# Mutations in an antibody Fv against a bacterial N-acetyltransferase

The target is a bacterial N-acetyltransferase: MLDIILLEGNEVKLEPIQKKHKEALIEVVQDGKLWELFVTLVPKVEDIDKFIDDAILAQQNGDGLTFVTINKNNNKIVGSTRFMKANLSYKKIEIGYTFIAKTYQKTKINTEAKLLMLTYAFEKLHLVRVELLTDFLNQNSQKAITRLGAKKEGILRNHMIMPNGRVRDSVIFSIIDNEWIGVKENLEYKLLEQKR

Starting Fv, with heavy (HC) and light (LC) chains each numbered sequentially: VH: QVQLVQSGAEVKKPGASVKVSCKVSGYTFTDREIHWVRQAPGKGLEWMGGFLANYDKAIYAQKFQGRVTMTEDTSTDTAYMELSSLRSEDTAVYYCATRENNVSNGNYLGPWGRGTLVTVSS VL: QSALTQPPSASGSPGQSVTISCTGTSSDFGSLNYMSWYQQHPGKAPKLMIYENTKRPSGVPDRFSGSKSGNTASLTVSGLQAEDEADYYCSSLAFVLQEFVFGTGTKVTVL

Backbone model:
């Protein structure tokens, strides 16, 4: 079972999702109309209540932990990301359901958020495997996951059904524990290079 | 201006418990974390834990896990630290300190209370 | 047993400079972590002197300066004065949990 925890770095804080975050999350998805992207899974404005309620229920059941992503420089919620499919017996977890307001895309926010989550997974939970999945049609997400240092393991055919009814193939990537030190150094290097 | 007023000095016997209070004024109590730091005579500062009011959750240093309880009473803007199963090496000044949790420069502690001396002697 | 290690003492004459190091000794404290520095006179609560590696709070003289390179932070006190005789502690928030750690402490003596 995942503990409900807060993850914090220098520029980013990941706070467990709460009902009070509704209005901020509405602003996030509207920044770039993120729900309109064909290859991403982002809640529509009218679905934000359900998104939060489902996330809180998963946390209560120990099945996942959903964060809001806070930019500490302006104290604004700029996104959301999630631990899901935790299996502590096999020491593995998935990171996914990530979205960031368009204004904050291609900034250090996502890089530090990944550093926080992966450090927690490998160094605090002592996991051996972190999975990252994305849509087969989402080339940008696949490139980002590859640049992180994850290895492609394959394609899950007919993996899920998107809200518009499209049957999605998903590409599964992983990072394993003996790779973590190298991945960590790369993330830290990117954050130092992006400083100012 | 934020002020932290701590309870007075205490003398305890080994095996007892102590509960130190820290009343906060001059700020919205829930906009700050309250952390506890102790200092044994002639020794350095030792972080014990903190209370995250926005999450109704305490975080404890591993050394004190199982012996310390940190709580808050928002109706009186008072934080509490209770340390049980006291030993002579728990003799120390116990400080409360605030942390502003809404800005990037909040990775430090302050303001501080003046400290509460707890003496554990047989 | 602290993840932040400091020399136990340092000294200088009035007007000289003293530099105190603070080195992270665990994976939680590396090149990214912001370092803070506290001054403590006997019987007093600690006072924040430096935050975010290099920044001074209002009211702290500019003869106090901080720097950080890799996992080692430094506090320099230039133009050393008698009132600078105190204990000095570095501190950092552990990456990724909200756990503070204090350095082992350095007693600065003004000769």
């Amino acid at each position: 079972m995942l503990d409900i925890i807060l993850l914090e770095g220098n520029e980013v804080k990941l706070e467990p999702i709460q009902k009070k975050h509704k209005e901020a999350l509405i602003e996030v998805v509207q920044d770039g109309k993120l729900w309109e992207l064909f290859v991403t899974l982002v809640p529509k404005v009218e679905d934000i209540d359900k998104f939060i309620d489902d996330a809180i229920l998963a946390q209560q059941n120990g099945d996942g932990l959903t964060f809001v992503t806070i930019n500490k420089n302006n104290n604004k919620i700029v996104g959301s990301t999630r631990f899901m499919k935790a299996n502590l017996s096999y020491k593995k977890i998935e990171i996914g359901y990530t979205f960031i307001a368009k204004t904050y895309q291609k900034t250090k926010i996502n890089t530090e958020a990944k550093l926080l989550m992966l450090t927690y997974a490998f160094e605090k939970l002592h996991l051996v495997r972190v999975e990252l999945l994305t849509d087969f049609l989402n080339q940008n997400s696949q490139k980002a996951i590859t640049r992180l240092g994850a290895k492609k393991e394959g394609i899950l055919r007919n993996h899920m059904i998107m809200p518009n009814g499209r049957v999605r193939d998903s590409v599964i990537f992983s990072i394993i524990d003996n790779e973590w030190i190298g991945v960590k150094e790369n993330l830290e290097y990117k954050l130092l290079e992006q400083k100012r | 201006q934020v002020q932290l007023v701590q309870s007075g000095a205490e003398v305890k016997k080994p095996g007892a418990s102590v509960k130190v209070s820290c009343k906060v004024s001059g700020y919205t109590f829930t906009d700050r974390e309250i952390h506890w730091v102790r200092q044994a005579p002639g020794k350095g500062l030792e972080w014990m834990g903190g209370f995250l009011a926005n999450y109704d959750k305490a975080i404890y240093a591993q050394k004190f896990q199982g012996r310390v309880t940190m709580t808050e009473d928002t109706s009186t803007d008072t934080a509490y630290m209770e340390l049980s199963s006291l030993r002579s090496e728990d003799t120390a000044v116990y400080y409360c300190a605030t942390r502003e949790n809404n800005v990037s420069n909040g990775n430090y502690l302050g303001p501080w209370g003046r400290g509460t001396l707890v003496t554990v002697s047989s | 047993q602290s993840a932040l290690t400091q020399p136990p003492s340092a000294s200088g004459s009035p007007g000289q400079s003293v530099t105190i190091s603070c080195t992270g000794t665990s994976s939680d404290f590396g090149s990214l972590n912001y370092m803070s520095w506290y001054q403590q006179h006997p019987g007093k609560a600690p006072k924040l002197m430096i935050y975010e590696n290099t920044k001074r709070p209002s009211g702290v003289p500019d003869r106090f300066s901080g720097s950080k390179s890799g996992n080692t932070a430094s506090l320099t006190v230039s133009g050393l004065q008698a009132e600078d005789e105190a204990d000095y502690y570095c501190s950092s928030l552990a990456f990724v949990l909200q756990e503070f750690v204090f350095g082992t402490g350095t007693k600065v003596t003004v000769l």

All structures and binding outcomes described here are computed predictions, not measurements.

## HC CDR3 and the LC loops

The first mutant changes HC N to T at position 102 and S to P at position 104. N102 rests against target N75, while S104 hydrogen-bonds to target N73 and the K72 backbone. Predicted binding holds, and the starting design is kept. T102 has no lasting contact and P104 only leans on N73, so the lost interactions appear dispensable or offset by new bonds from HC N54 to target Q18 and K20.

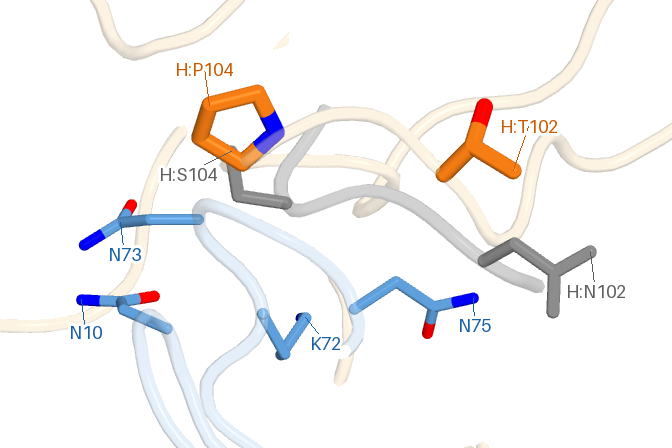
HC N to T at position 102 and S to P at position 104 (old side chains gray, new orange), with target N10, K72, N73 and N75 (blue). Throughout, dashed lines are the polar contacts of just the one model drawn; some don't hold up in repeat predictions, and the text doesn't count them.

LC D to L at position 28 replaces an aspartate that forms a salt bridge with target K124 and lies near E123. Relative to the starting design, the mutation is predicted to strongly disfavor complex formation. L28 makes no stable contact, LC L32 loses target E188 and L192, and LC Y34 loses its bond to target E11. The salt bridge probably helps position the whole CDR1 loop.

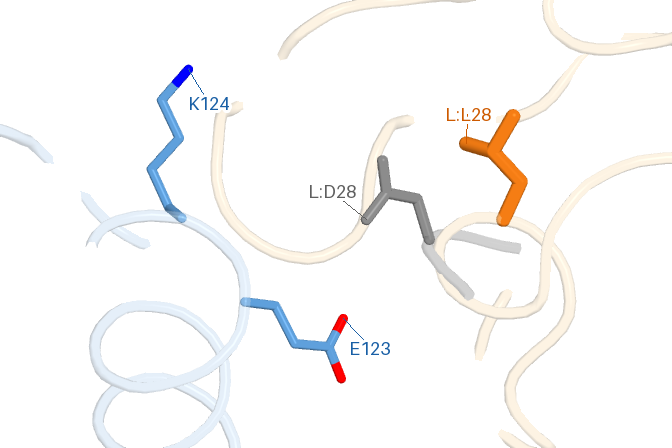
LC D to L at position 28, with target E123 and K124.

Next door, LC S to T at position 27 alters a serine that hydrogen-bonds to target E123. No net effect on binding is predicted. T27 only grazes E123, suggesting that the hydrogen bond contributes little.

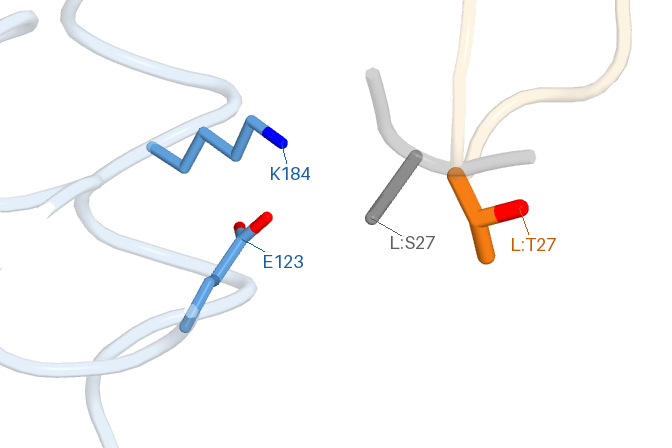
LC S to T at position 27, with target E123 and K184.

Another mutant pairs LC S to M at position 27 with LC Q to I at position 98, in CDR3. S27 bonds to target E123, and Q98 contacts target L6 and hydrogen-bonds to E8. Modelled binding stays level. M27 lies against E123 and gains a backbone hydrogen bond with target K184, while I98 keeps only L6. Gains and losses may cancel, or both may be minor.

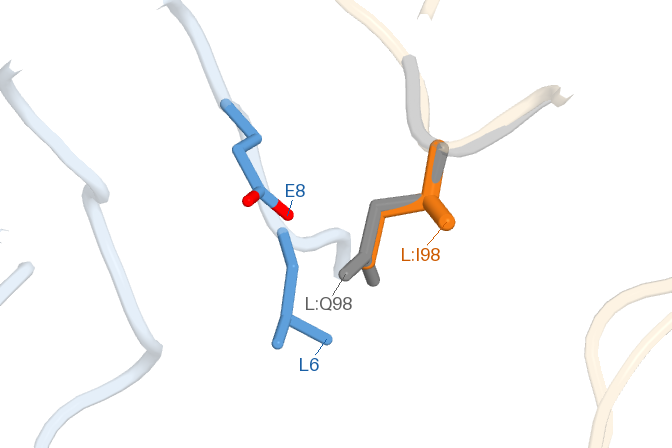
LC Q to I at position 98, with target L6 and E8.

HC N to S at position 102 shortens the side chain that meets target N75. In the prediction, this seems to leave complex formation unaffected. S102 loses that contact, and HC N105 gains a backbone hydrogen bond with target K72. As with threonine, reaching N75 appears unnecessary.

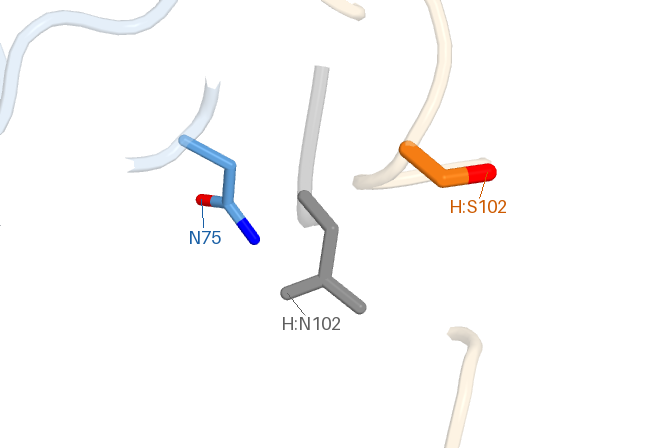
HC N to S at position 102, with target N75.

LC S to G at position 27 removes the hydroxyl that bonds to target E123. The computed result is no net change in binding. G27 merely brushes target K184, and LC Q98 shifts its hydrogen bond from target E8 to the L6 backbone. Position 27 appears to accept very different side chains.

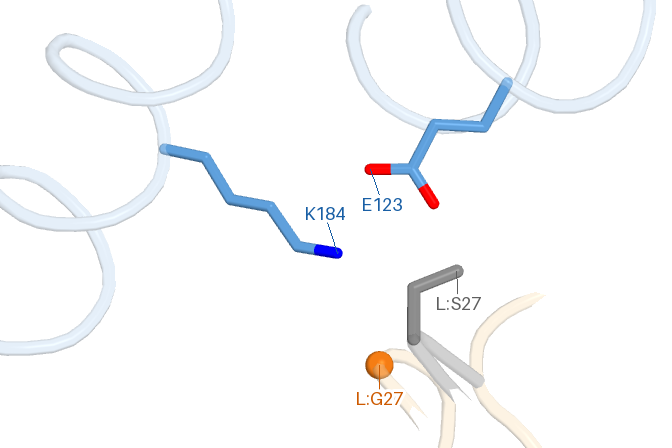
LC S to G at position 27, with target E123 and K184.

LC L to Q at position 32 replaces a leucine that nestles against helical target residues E188, L191 and L192 and has a backbone hydrogen bond with N10. Predicted binding worsens. Q32 keeps the backbone bond but loses the helix contacts, probably because a polar amide suits the target's leucines poorly.

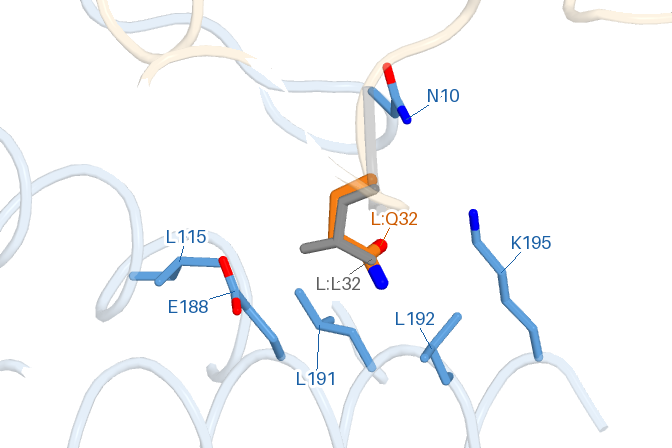
LC L to Q at position 32, with target N10, E188, L191 and L192.

HC S to P at position 104 is then tried alone, replacing the serine bonded to target K72 and N73. Complex formation is expected to be unaffected. Proline gives up the hydrogen bonds but sits against both residues, which may compensate.

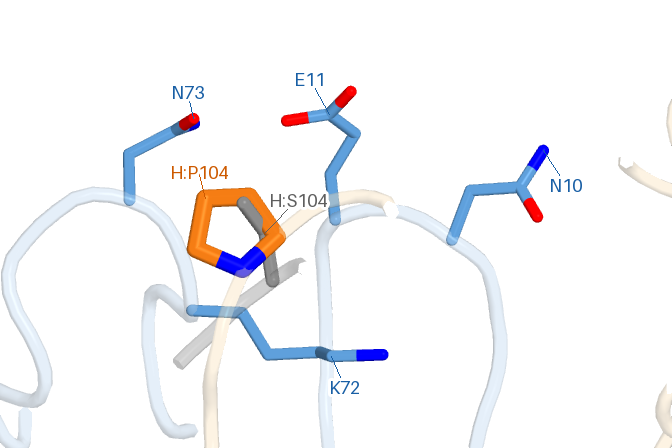
HC S to P at position 104, with target K72 and N73.

The next mutant combines HC N to K at position 107 with LC Y to N at position 34. N107 hydrogen-bonds to target K72, while Y34 touches target N10 and bonds to E11. The predicted consequence is impaired binding. K107 puts a positive charge near K72, N34 makes no lasting contact, and LC D28 loses its salt bridge with target K124. Repulsion and lost contacts are both plausible causes, and the mutations' effects cannot be separated.

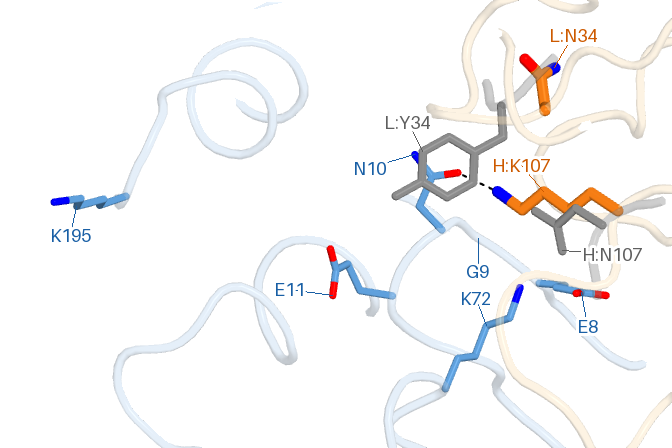
HC N to K at position 107 and LC Y to N at position 34, with target N10, E11 and K72.

## The target's E188 helix and N10 loop

LC S to R at position 31, still on the starting design, replaces a serine in marginal contact with target L192. Predicted binding improves, and this mutant becomes the best design so far. R31 forms a salt bridge with target E188 and lies along L192, so arginine's length and charge seem to suit this helix. Contacts also shift elsewhere: HC E33 pairs with target K13, while HC Y55 leaves target E15.

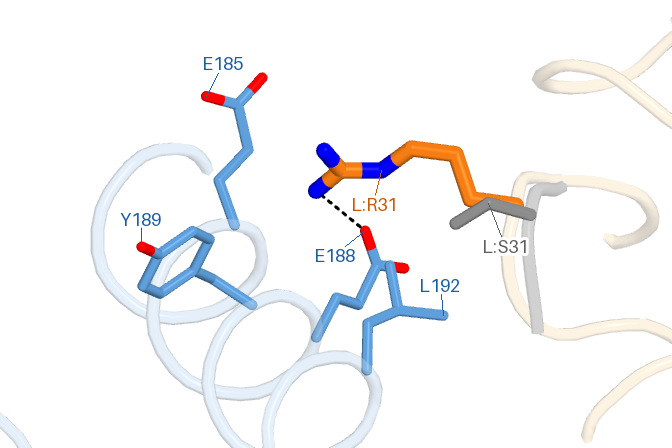
LC S to R at position 31, with target E185, E188, Y189 and L192.

With LC R31 carried forward, HC N to R at position 105 changes a residue with no consistent target contact. Relative to the best design so far, modelled complex formation is about the same, and the mutation is not retained. R105 forms a salt bridge with target E11 and bonds to N73. Its closeness to target K108 and the loss of the salt bridge from HC E33 to target K13 may offset these gains.

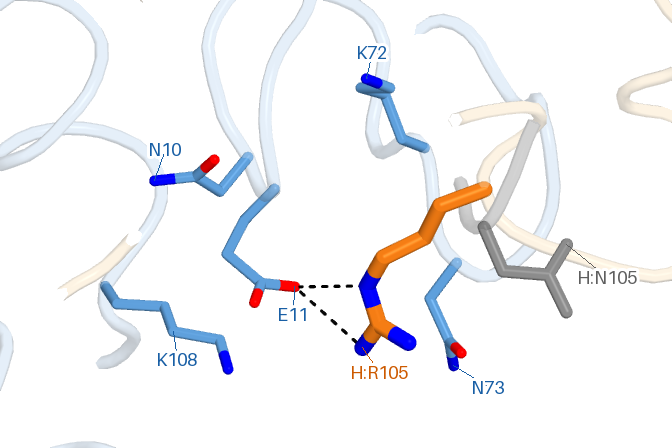
HC N to R at position 105, with the old binder overlaid on the new pose and target E11, K72, N73 and K108.

LC L to E at position 32 puts an acid in place of the leucine against target E188, L191 and L192. Weaker binding follows in the prediction. E32 still reaches E188 and L192 but loses L191. Together with the glutamine result, this points to a need for a hydrophobic side chain here.

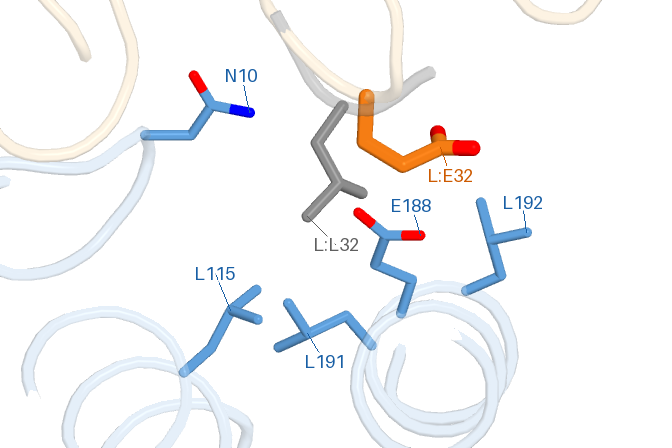
LC L to E at position 32, with target N10, E188, L191 and L192.

## LC CDR1, LC CDR3 and HC CDR2

A double mutant changes LC Y to Q at position 34 and V to G at position 96. In the best design so far, Y34 touches target N10 and hydrogen-bonds to K195. V96 contacts target L7, L116, T119 and Y120, and its backbone bonds to that of E8. Computed binding improves, and both mutations are carried forward. Q34 keeps only N10 and G96 only the backbone bond, while HC Y55 regains target E15. The local contacts do not explain the gain, and neither mutation can be credited alone.

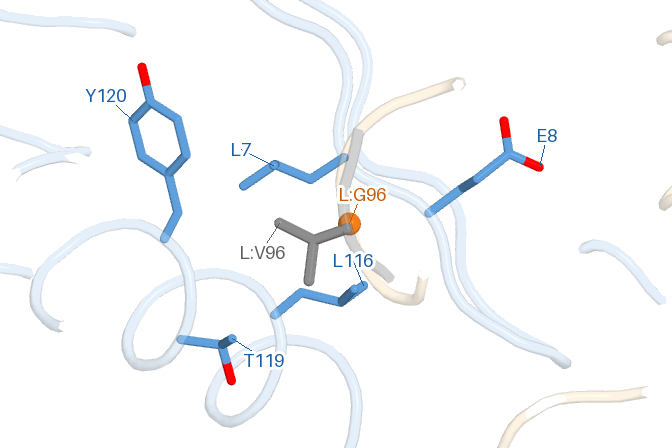
LC V to G at position 96, with target L7, E8, L116, T119 and Y120.

LC G to R at position 30 adds a long side chain where glycine has no regular target contact. The mutation is predicted to disfavor complex formation. R30 finds no partner either, and hydrogen bonds from HC N101 to target K13 and from LC Q98 to target L6 disappear. The cause is unclear, though glycine may permit a loop shape that arginine disturbs.

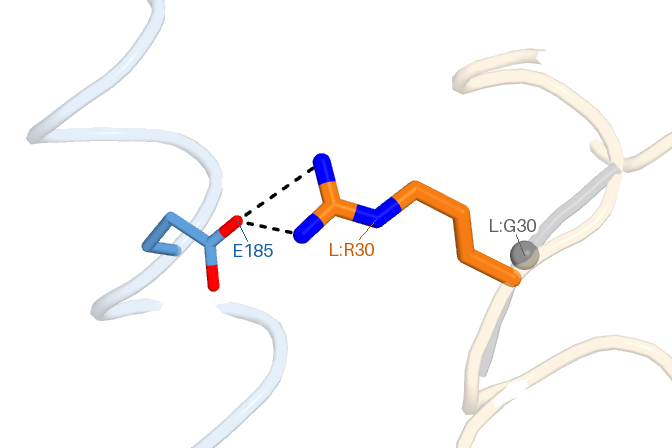
LC G to R at position 30, with target E185.

HC L to I at position 52 is combined with LC R to S at position 31. L52 skims target L6, while R31 pairs with target E188 and contacts L192. The modelled effect on binding is impairment. I52 remains peripheral, S31 loses the salt bridge and most contact with L192, and LC E99 loses a salt bridge with target K124. The reversion is the likelier cause, since introducing R31 alone is favorable.

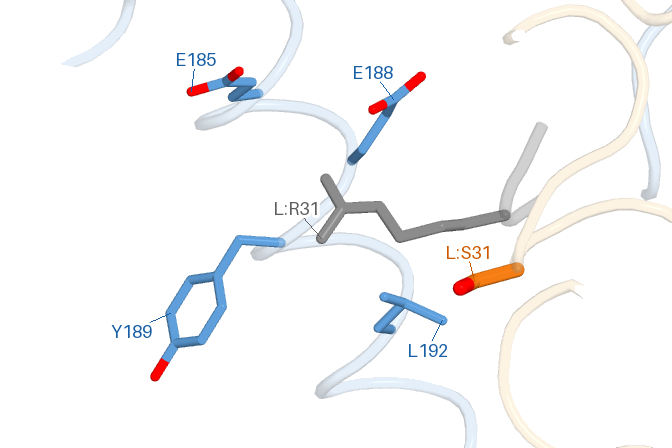
LC R to S at position 31, with target E185, E188, Y189 and L192.

HC K to L at position 57 comes with HC N to E at position 101. K57 hydrogen-bonds to the backbone of target I4, and N101 has a backbone hydrogen bond with target K13. Predicted binding worsens. Both bonds vanish, as does the salt bridge from LC E99 to target K124. Leucine's side chain cannot donate a hydrogen bond, and glutamate may reposition CDR3, so either mutation could be responsible.

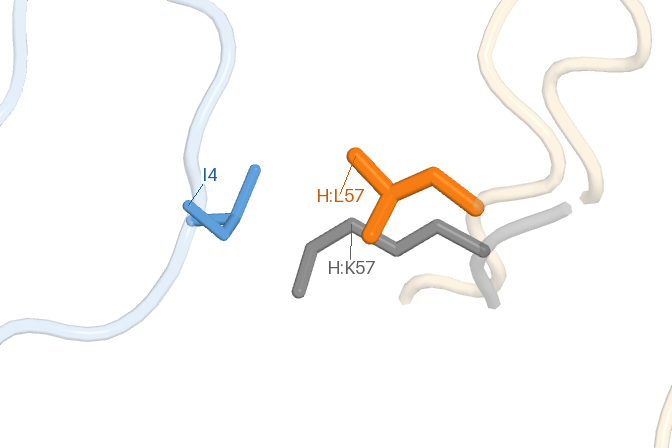
HC K to L at position 57, with target I4.

## The interface as a whole

The best design overall carries LC S to R at position 31, Y to Q at position 34 and V to G at position 96. It is predicted to bind better than the starting design, with a confidently modelled interface.

Its sequence is: VH: QVQLVQSGAEVKKPGASVKVSCKVSGYTFTDREIHWVRQAPGKGLEWMGGFLANYDKAIYAQKFQGRVTMTEDTSTDTAYMELSSLRSEDTAVYYCATRENNVSNGNYLGPWGRGTLVTVSS VL: QSALTQPPSASGSPGQSVTISCTGTSSDFGRLNQMSWYQQHPGKAPKLMIYENTKRPSGVPDRFSGSKSGNTASLTVSGLQAEDEADYYCSSLAFGLQEFVFGTGTKVTVL

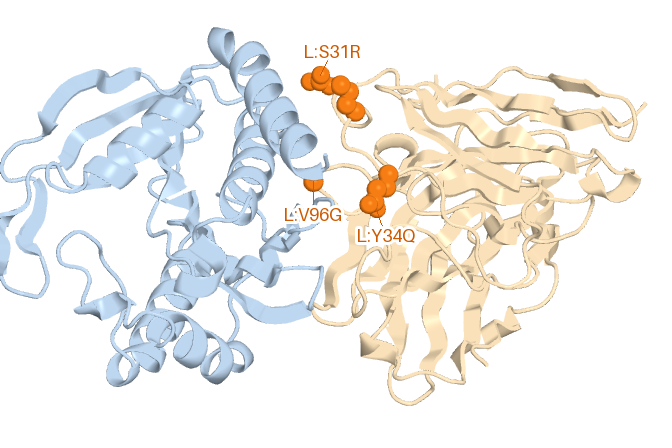
The final complex, with the target pale blue, the binder pale orange and side chains that differ from the start as orange spheres.

The predictions favor an LC CDR1 with aspartate at position 28 for target K124, arginine at 31 for target E188, and hydrophobic leucine at 32 for target L191 and L192. LC Q34 and G96 are favored as a pair. The modelled interface also includes LC F95 against target L115 and L116, LC L97 against target Y120, HC Y55 around target E15 and HC R99 paired with target E8, although no mutant tests these positions.

LC position 27 and HC positions 102, 104 and 105 tolerate the substitutions tried, and extra contacts there bring no predicted gain. The predictions argue most strongly against replacing LC D28 with leucine, and also against polar residues at LC position 32 or arginine in place of LC G30. On the less certain evidence of double mutants, they favor keeping HC K57, N101 and N107 for their hydrogen bonds, preserving contact between LC position 34 and target N10, and avoiding a lysine at HC position 107 beside target K72.